The target was the probable hydrogen peroxide-inducible genes activator from Streptosporangiales.

Target sequence: MEIRSLRYAVTLAEELHFGRAAQRHFIAAQPFGRHIQRLEREVGRRLFARTSRRVVLTPAGERLVARAREVLAAVDELAELARAEDPPCRDTHRNLSR

Starting minibinder sequence: GLKSRHRRAVRALEEALRGSASSSEETSLRLLARAVERDDLRAMDEFFVILLQEIEDAGLRSPPVRRALREFDDALDELERERRAQ

In silico complex, binder last:
Amino acid sequence: MEIRSLRYAVTLAEELHFGRAAQRHFIAAQPFGRHIQRLEREVGRRLFARTSRRVVLTPAGERLVARAREVLAAVDELAELARAEDPPCRDTHRNLSR
Amino acid sequence: GLKSRHRRAVRALEEALRGSASSSEETSLRLLARAVERDDLRAMDEFFVILLQEIEDAGLRSPPVRRALREFDDALDELERERRAQ
């Protein structure tokens, strides 16, 4: 399960339109759709219903997308921590008393 | 059967969209046709929805296009019910 696939699923949940969702990620609608299909195959559940000429979240999709937002936020925080500089004046506690 | 119905619907879409479709719609239609031939239900589902949305965005809803879309959708719903029963 790739982080990119989770980002695509969250975007599709917001747009409910493959073309618009794909555009937000700078790829064509068809490869975008294949990423969603792969994610659904990996989780063993449909996350989006595609019947009746529109896209809607299934109950499983709603649950996954809600948790995916939390995972993505944590991933973004981890990336921020990796880029953040150490605070100035951070010293170990052992240097003054010895 | 259902495969023949899907083939006929794809052919009707090709005919009705001739000269009007963009390269994106043509790509979606080719991938849909391939999915039908390979009995790939997930790909049929995916590319059909993408094509529907492209047709709506482009305003290509002539009566022959609408009929062919309806025919494909009806056969796809029936196929999904069939696969679920297995």
């Amino acid at each position: 399960m790739e982080i990119r696939s989770l980002r695509y699923a969250v975007t599709l949940a917001e747009e409910l339109h493959f073309g618009r969702a794909a555009q937000r990620h700078f790829i064509a609608a068809q490869p975008f759709g294949r990423h969603i299909q792969r994610l659904e195959r990996e989780v063993g559940r449909r996350l989006f219903a595609r019947t009746s000429r529109r896209v809607v979240l299934t109950p499983a999709g709603e649950r996954l997308v809600a948790r995916a937002r939390e995972v993505l936020a944590a991933v973004d925080e981890l990336a921020e921590l990796a880029r953040a500089e150490d605070p100035p004046c951070r010293d170990t506690h052992r240097n003054l008393s010895r | 059967g259902l495969k023949s119905r899907h083939r006929r619907a794809v052919r009707a879409l090709e005919e009705a969209l001739r000269g009007s479709a963009s390269s994106s719609e043509e790509t979606s239609l080719r991938l849909l046709a391939r999915a039908v031939e390979r009995d790939d239900l997930r790909a049929m589902d995916e590319f059909f929805v993408i094509l529907l949305q492209e047709i709506e965005d482009a305003g290509l809803r002539s009566p022959p296009v609408r009929r062919a879309l309806r025919e494909f959708d009806d056969a796809l719903d029936e196929l999904e019910r069939e696969r679920r029963a297995q």

All the structures and binding outcomes here were computed, not measured.

## Variant 1: position 46

The first substitution, E to Y at position 46, underperformed the starting design in silico. The glutamate, on the binder's third helix, had rested against target G33 and R34 and hydrogen-bonded to the R34 backbone. With tyrosine, no reliable binding pose emerged, so the start remained the parent sequence.

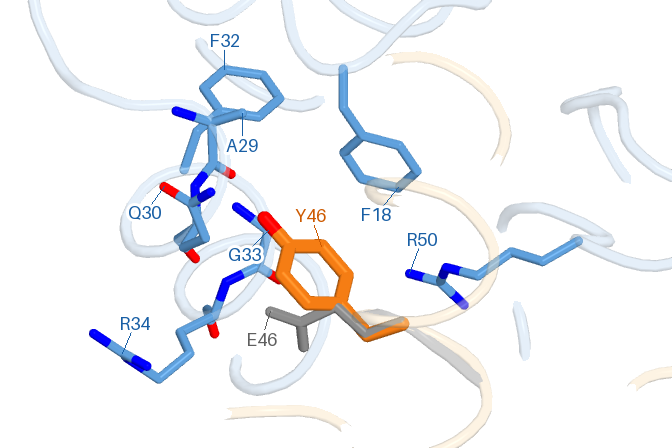
E (gray) to Y (orange) at position 46, overlaid on the parent's pose, with target residues including G33 and R34 in blue. The close-ups each come from a single predicted structure, whose polar contacts are dashed; the discussion ignores those that don't recur across predictions.

## Variant 2: position 45

One residue over, D to Q at position 45 outperformed the parent sequence in silico and replaced it. Aspartate had formed a salt bridge with target R46 and touched R50, whereas glutamine hydrogen-bonded to R46. Gains elsewhere may have repaid the lost charge pair: binder E46 added contacts with target Q37 and R50, and binder D73 bonded to target S52.

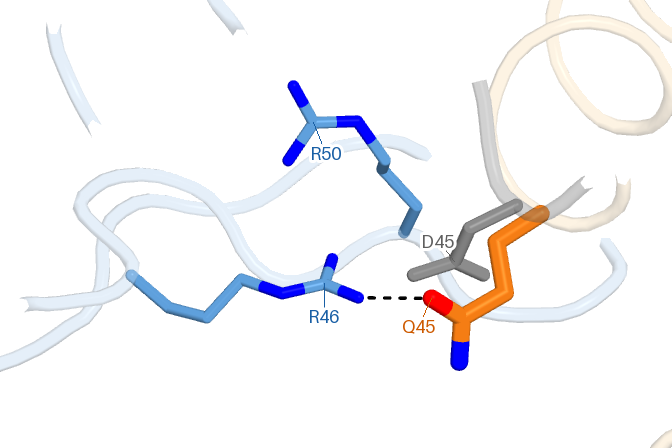
D to Q at position 45, beside target R46 and R50.

## Variant 3: position 46

With Q45 in place, E to Y at position 46 underperformed by a wide margin in silico. The glutamate had been hydrogen-bonding to target Q37 and the R34 backbone while pairing with R50. Tyrosine could not supply that charge, and the variant could not be placed with confidence.

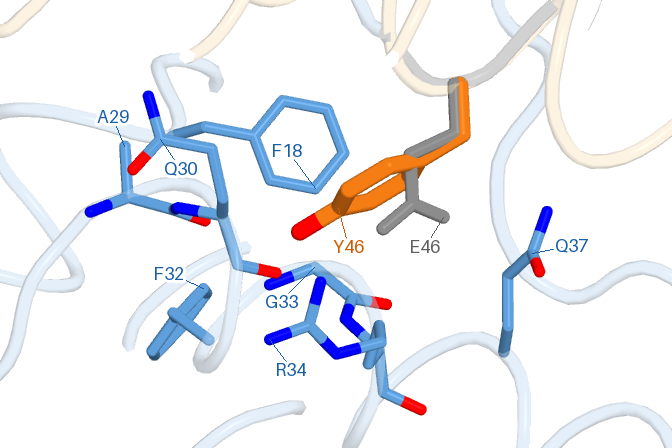
E to Y at position 46, overlaid on the parent's pose near target G33, R34 and Q37.

## Variant 4: position 24

On the second helix, S to L at position 24 badly underperformed in silico. Serine had held target Q30 through both backbone and side-chain hydrogen bonds. Leucine lacked the hydroxyl, which may be why no dependable pose was found.

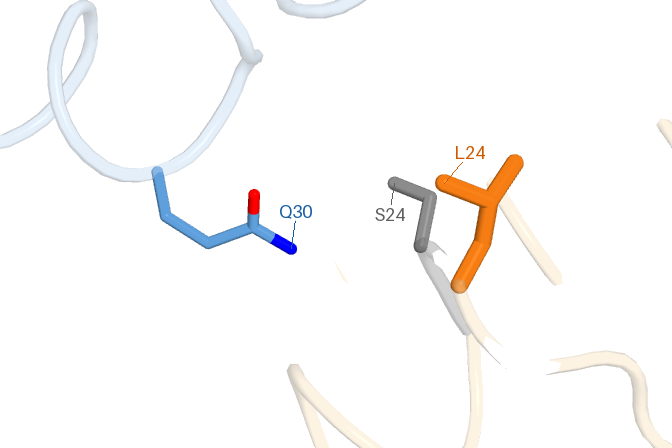
S to L at position 24, beside target Q30.

## Variant 5: position 61

R to E at position 61 roughly matched the parent sequence in silico and was not kept. Neither side chain made steady contact with the target from this loop, which probably explains the tolerance for reversed charge. Binder D73 lost its bond to target S52 at no apparent cost.

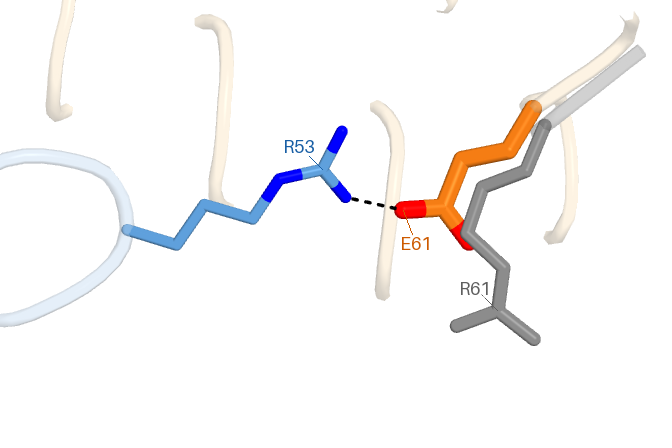
R to E at position 61, with target R53.

## Variant 6: position 57

Next came D to H at position 57, which greatly underperformed in silico. Aspartate had hydrogen-bonded to target H17, a natural partner for a carboxylate. Histidine offered a bulkier, mostly neutral ring, and the binding pose became uncertain.

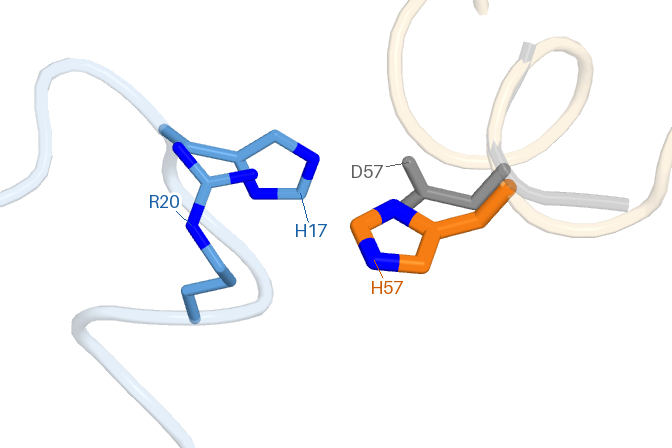
D to H at position 57, overlaid on the parent's pose near target H17 and R20.

## Variant 7: position 46

In silico, E to K at position 46 underperformed severely. Glutamate's hydrogen bonds and its salt bridge with target R50 gave way to no convincing pose at all. A positive side chain was plausibly unwelcome near target R34 and R50.

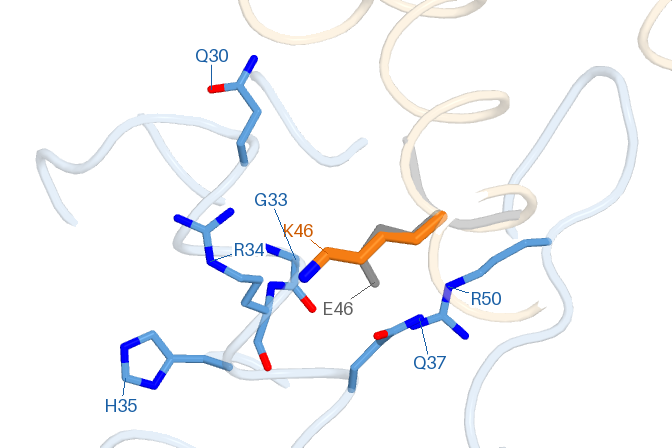
E to K at position 46, overlaid on the parent's pose near target R34, Q37 and R50.

## Variant 8: position 42

R to T at position 42 came out about level in silico, leaving the parent sequence unchanged. Arginine had bonded through its backbone to target Q37 but sat near the like charge of target R46. Threonine simply leaned on Q37, so relief from repulsion may have balanced the lost bond.

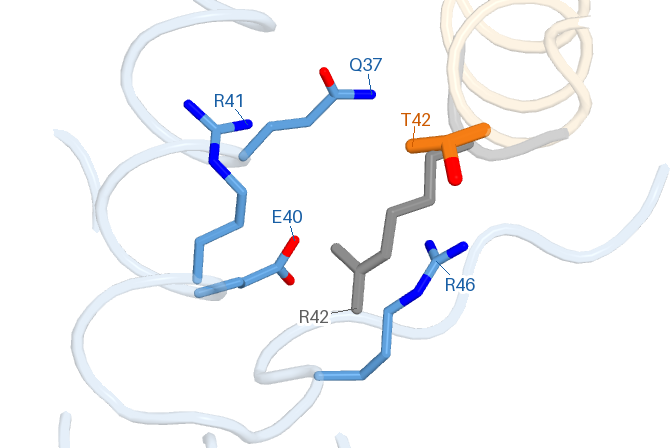
R to T at position 42, near target Q37 and R46.

## Variant 9: position 57

The variant with D to I at position 57 underperformed heavily in silico. Isoleucine's branched hydrocarbon could not replace aspartate's hydrogen bond to target H17, and no trustworthy pose remained. This again suggested that the polar contact mattered.

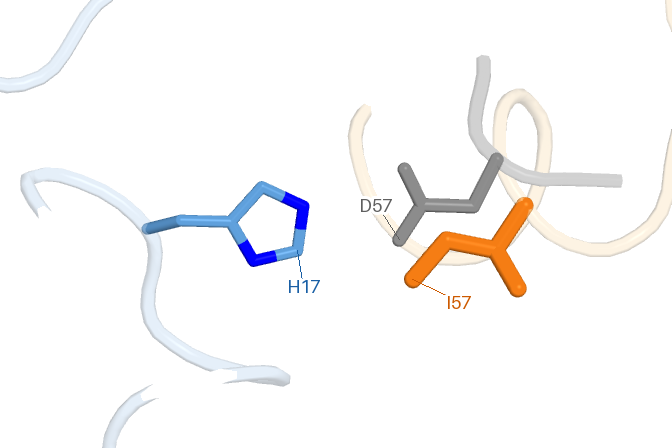
D to I at position 57, beside target H17.

## Variant 10: position 45

Q to W at position 45 far outperformed the parent sequence in silico and was carried forward. Where glutamine had bonded to target R46, tryptophan spread across F18, F48, A49 and R50. Burying its broad ring against this largely nonpolar patch likely drove the gain.

The charge pairs shifted too. On the binder's fourth helix, D73 left target S52 for a salt bridge with R50, and binder E80 paired with target R46. Binder E46 gave up its own bridge to R50.

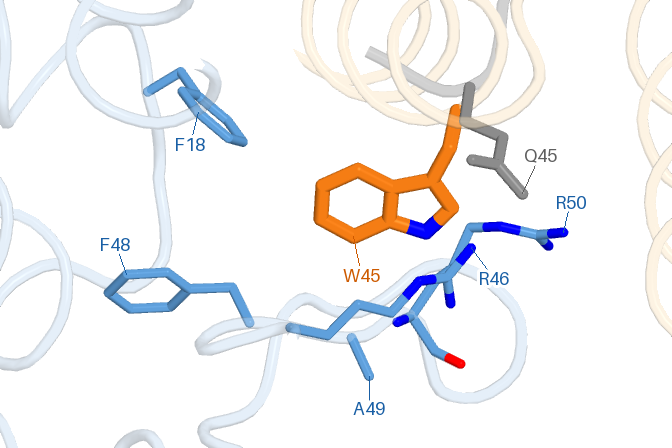
Q to W at position 45, among target F18, R46, F48, A49 and R50.

## Variant 11: position 28

Against this new parent sequence, S to L at position 28 underperformed sharply in silico. Leucine still touched target Q30 but lacked serine's hydrogen bond to it. Binder S24 also lost a bond to Q30, and binder E46 let go of target Q37. Apparently Q30 needed polar partners here.

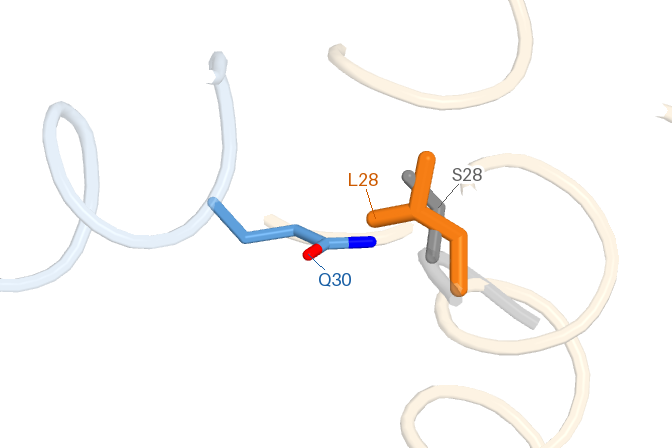
S to L at position 28, beside target Q30.

## Variant 12: position 57

D to Q at position 57 underperformed in silico. Glutamine only grazed target H17, which aspartate had hydrogen-bonded, and binder Q53 lost its bond to the target L16 backbone. A new contact between binder L76 and target R50 did not compensate. Polarity alone seemed insufficient without aspartate's short reach or charge.

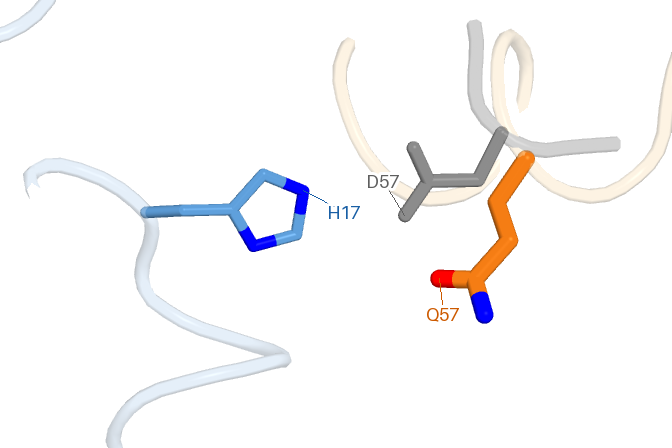
D to Q at position 57, beside target H17.

## Variant 13: position 45

With W to H at position 45, the design greatly underperformed in silico. Histidine touched only target R46, probably being too small and polar for the patch tryptophan had covered. Binder R42 and E80 also lost salt bridges, and binder E46 lost its hydrogen bond to target Q37.

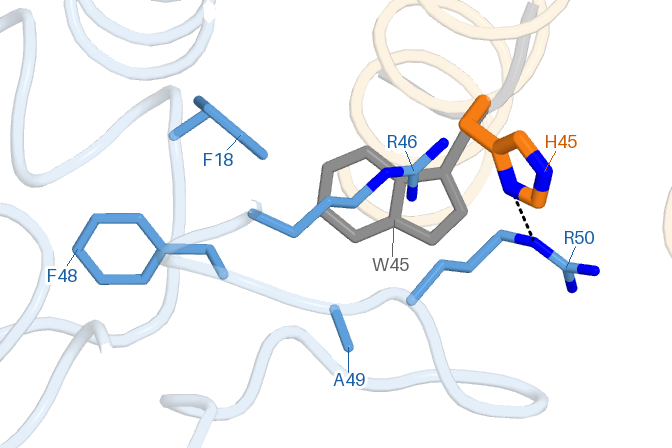
W to H at position 45, near target F18, R46 and F48.

## Variant 14: position 46

With W45 in place, E to Y at position 46 strongly outperformed the parent sequence in silico and succeeded it. Glutamate had contacted target F18, G33, R34 and Q37. Tyrosine lay against F18, I36, Q37 and E40 and hydrogen-bonded to E40, while binder R42 gained a bond to the target F48 backbone.

So why had this same substitution underperformed twice? Perhaps tryptophan anchored a pose that suited the ring, and with binder D73 now pairing with target R50, glutamate's charge had become dispensable. The value of the substitution depended on its neighbor.

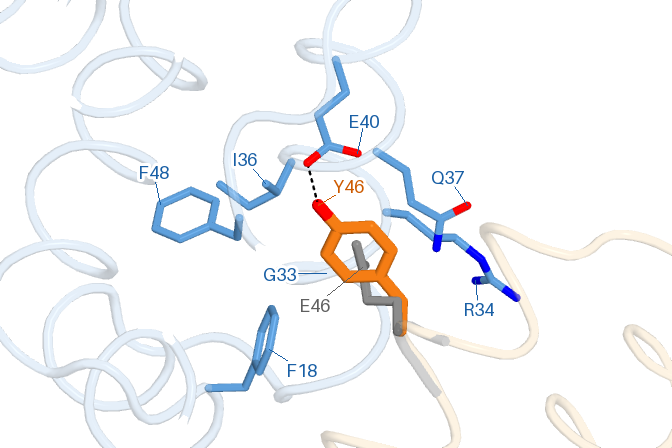
E to Y at position 46, among target F18, I36, Q37 and E40.

## Variant 15: position 45

W to Y at position 45 underperformed drastically in silico. Tryptophan had spanned target F18, F48, A49 and R50, but tyrosine yielded no reliable pose. As with histidine, a single aromatic ring appeared to be too little.

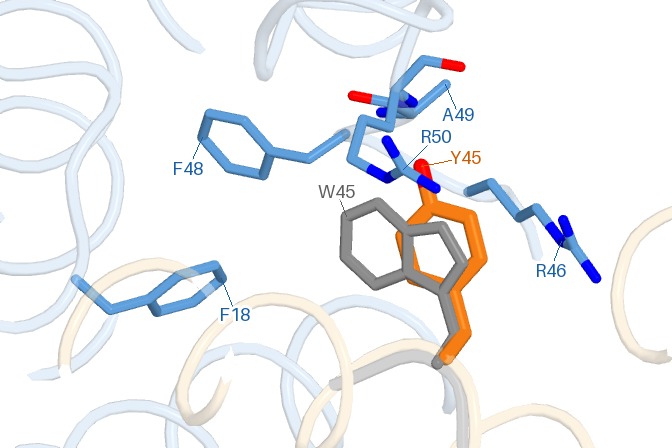
W to Y at position 45, overlaid on the parent's pose near target F18, F48 and R50.

## Variant 16: position 31

Back on the second helix, L to M at position 31 made little difference in silico and was not retained. Leucine had lain against target Q30 and R34, while methionine merely brushed R34. That packing seemed to contribute little.

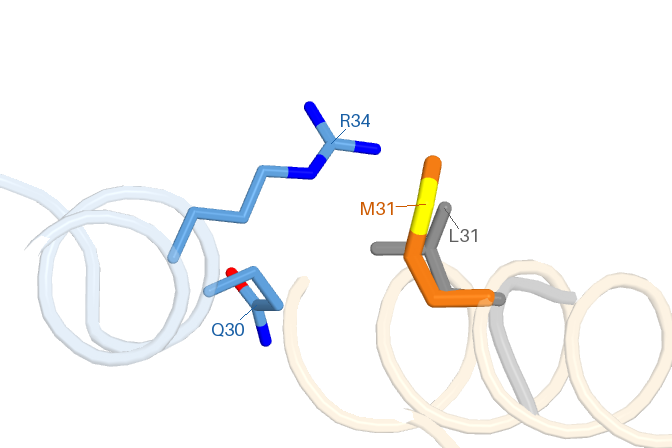
L to M at position 31, beside target Q30 and R34.

## Variant 17: position 49

V to L at position 49 underperformed by a large margin in silico. Leucine kept valine's contact with target F18 and added R50, and binder D73 and D77 each formed a new salt bridge. But binder W45 lost touch with F18, so the extra carbon may have crowded a more valuable neighbor.

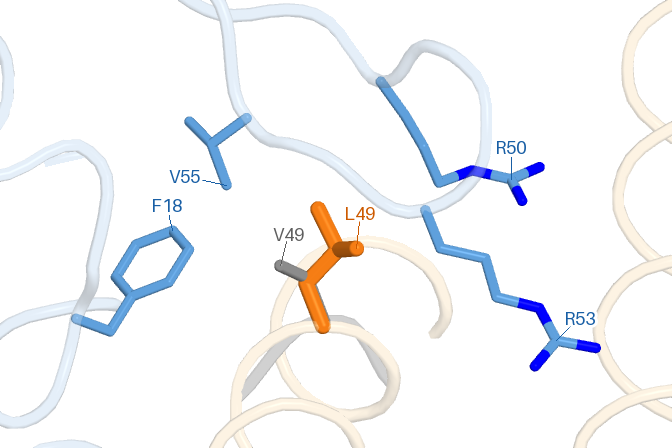
V to L at position 49, near target F18 and R50.

## Variant 18: position 53

In silico, Q to H at position 53 badly underperformed. Glutamine had hydrogen-bonded to the target backbone at both L16 and F18. Histidine stayed against H17 but kept only the F18 bond, perhaps because its ring could not match the amide's geometry. Binder D77 gained a salt bridge with target R50, but binder R42 lost contacts with target R46 and F48.

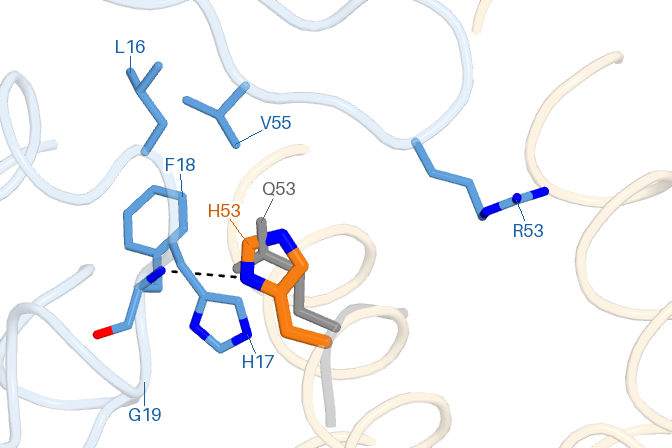
Q to H at position 53, beside target L16, H17 and F18.

## Variant 19: position 50

I to S at position 50 underperformed steeply in silico. Isoleucine had covered target F18 and A29, while serine reached only F18, and binder E54 lost its hydrogen bond to target Q30. The small polar side chain probably left a nonpolar space underfilled.

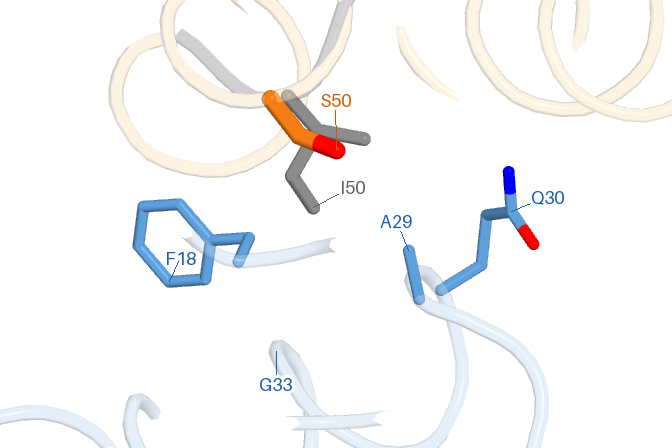
I to S at position 50, near target F18, A29 and Q30.

## The design and its target

The best design was variant 14, which far outperformed the start in silico and had a confidently predicted interface. It carried D to W at position 45, by way of Q, and E to Y at position 46.

Final sequence: GLKSRHRRAVRALEEALRGSASSSEETSLRLLARAVERDDLRAMWYFFVILLQEIEDAGLRSPPVRRALREFDDALDELERERRAQ

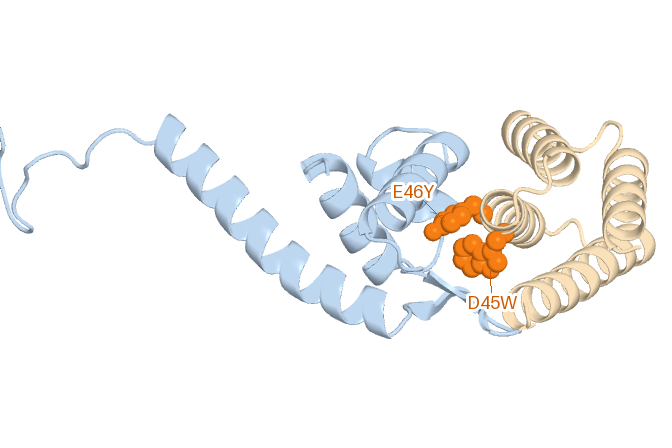
The final complex, with the target pale blue, the binder pale orange and side chains that differ from the start as orange spheres.

So what did this target want? The predictions favored a nonpolar cluster on the binder's third helix around target F18: a broad tryptophan at 45, a compact valine at 49, an isoleucine at 50 and, once the tryptophan was present, a tyrosine at 46 reaching target E40.

Around that cluster, they favored well-fitted polar groups: serines at 24 and 28 for target Q30, glutamine at 53 for the target backbone, and aspartate at 57 for target H17. Binder D73 and E80 paired with target arginines, though neither was varied. Positions 31, 42 and 61 each tolerated the one substitution tried.

The predictions argued against smaller rings at 45, lysine at 46, extra bulk at 49, a small polar residue at 50, and replacing the hydrogen-bonding side chains at 24, 28, 53 or 57.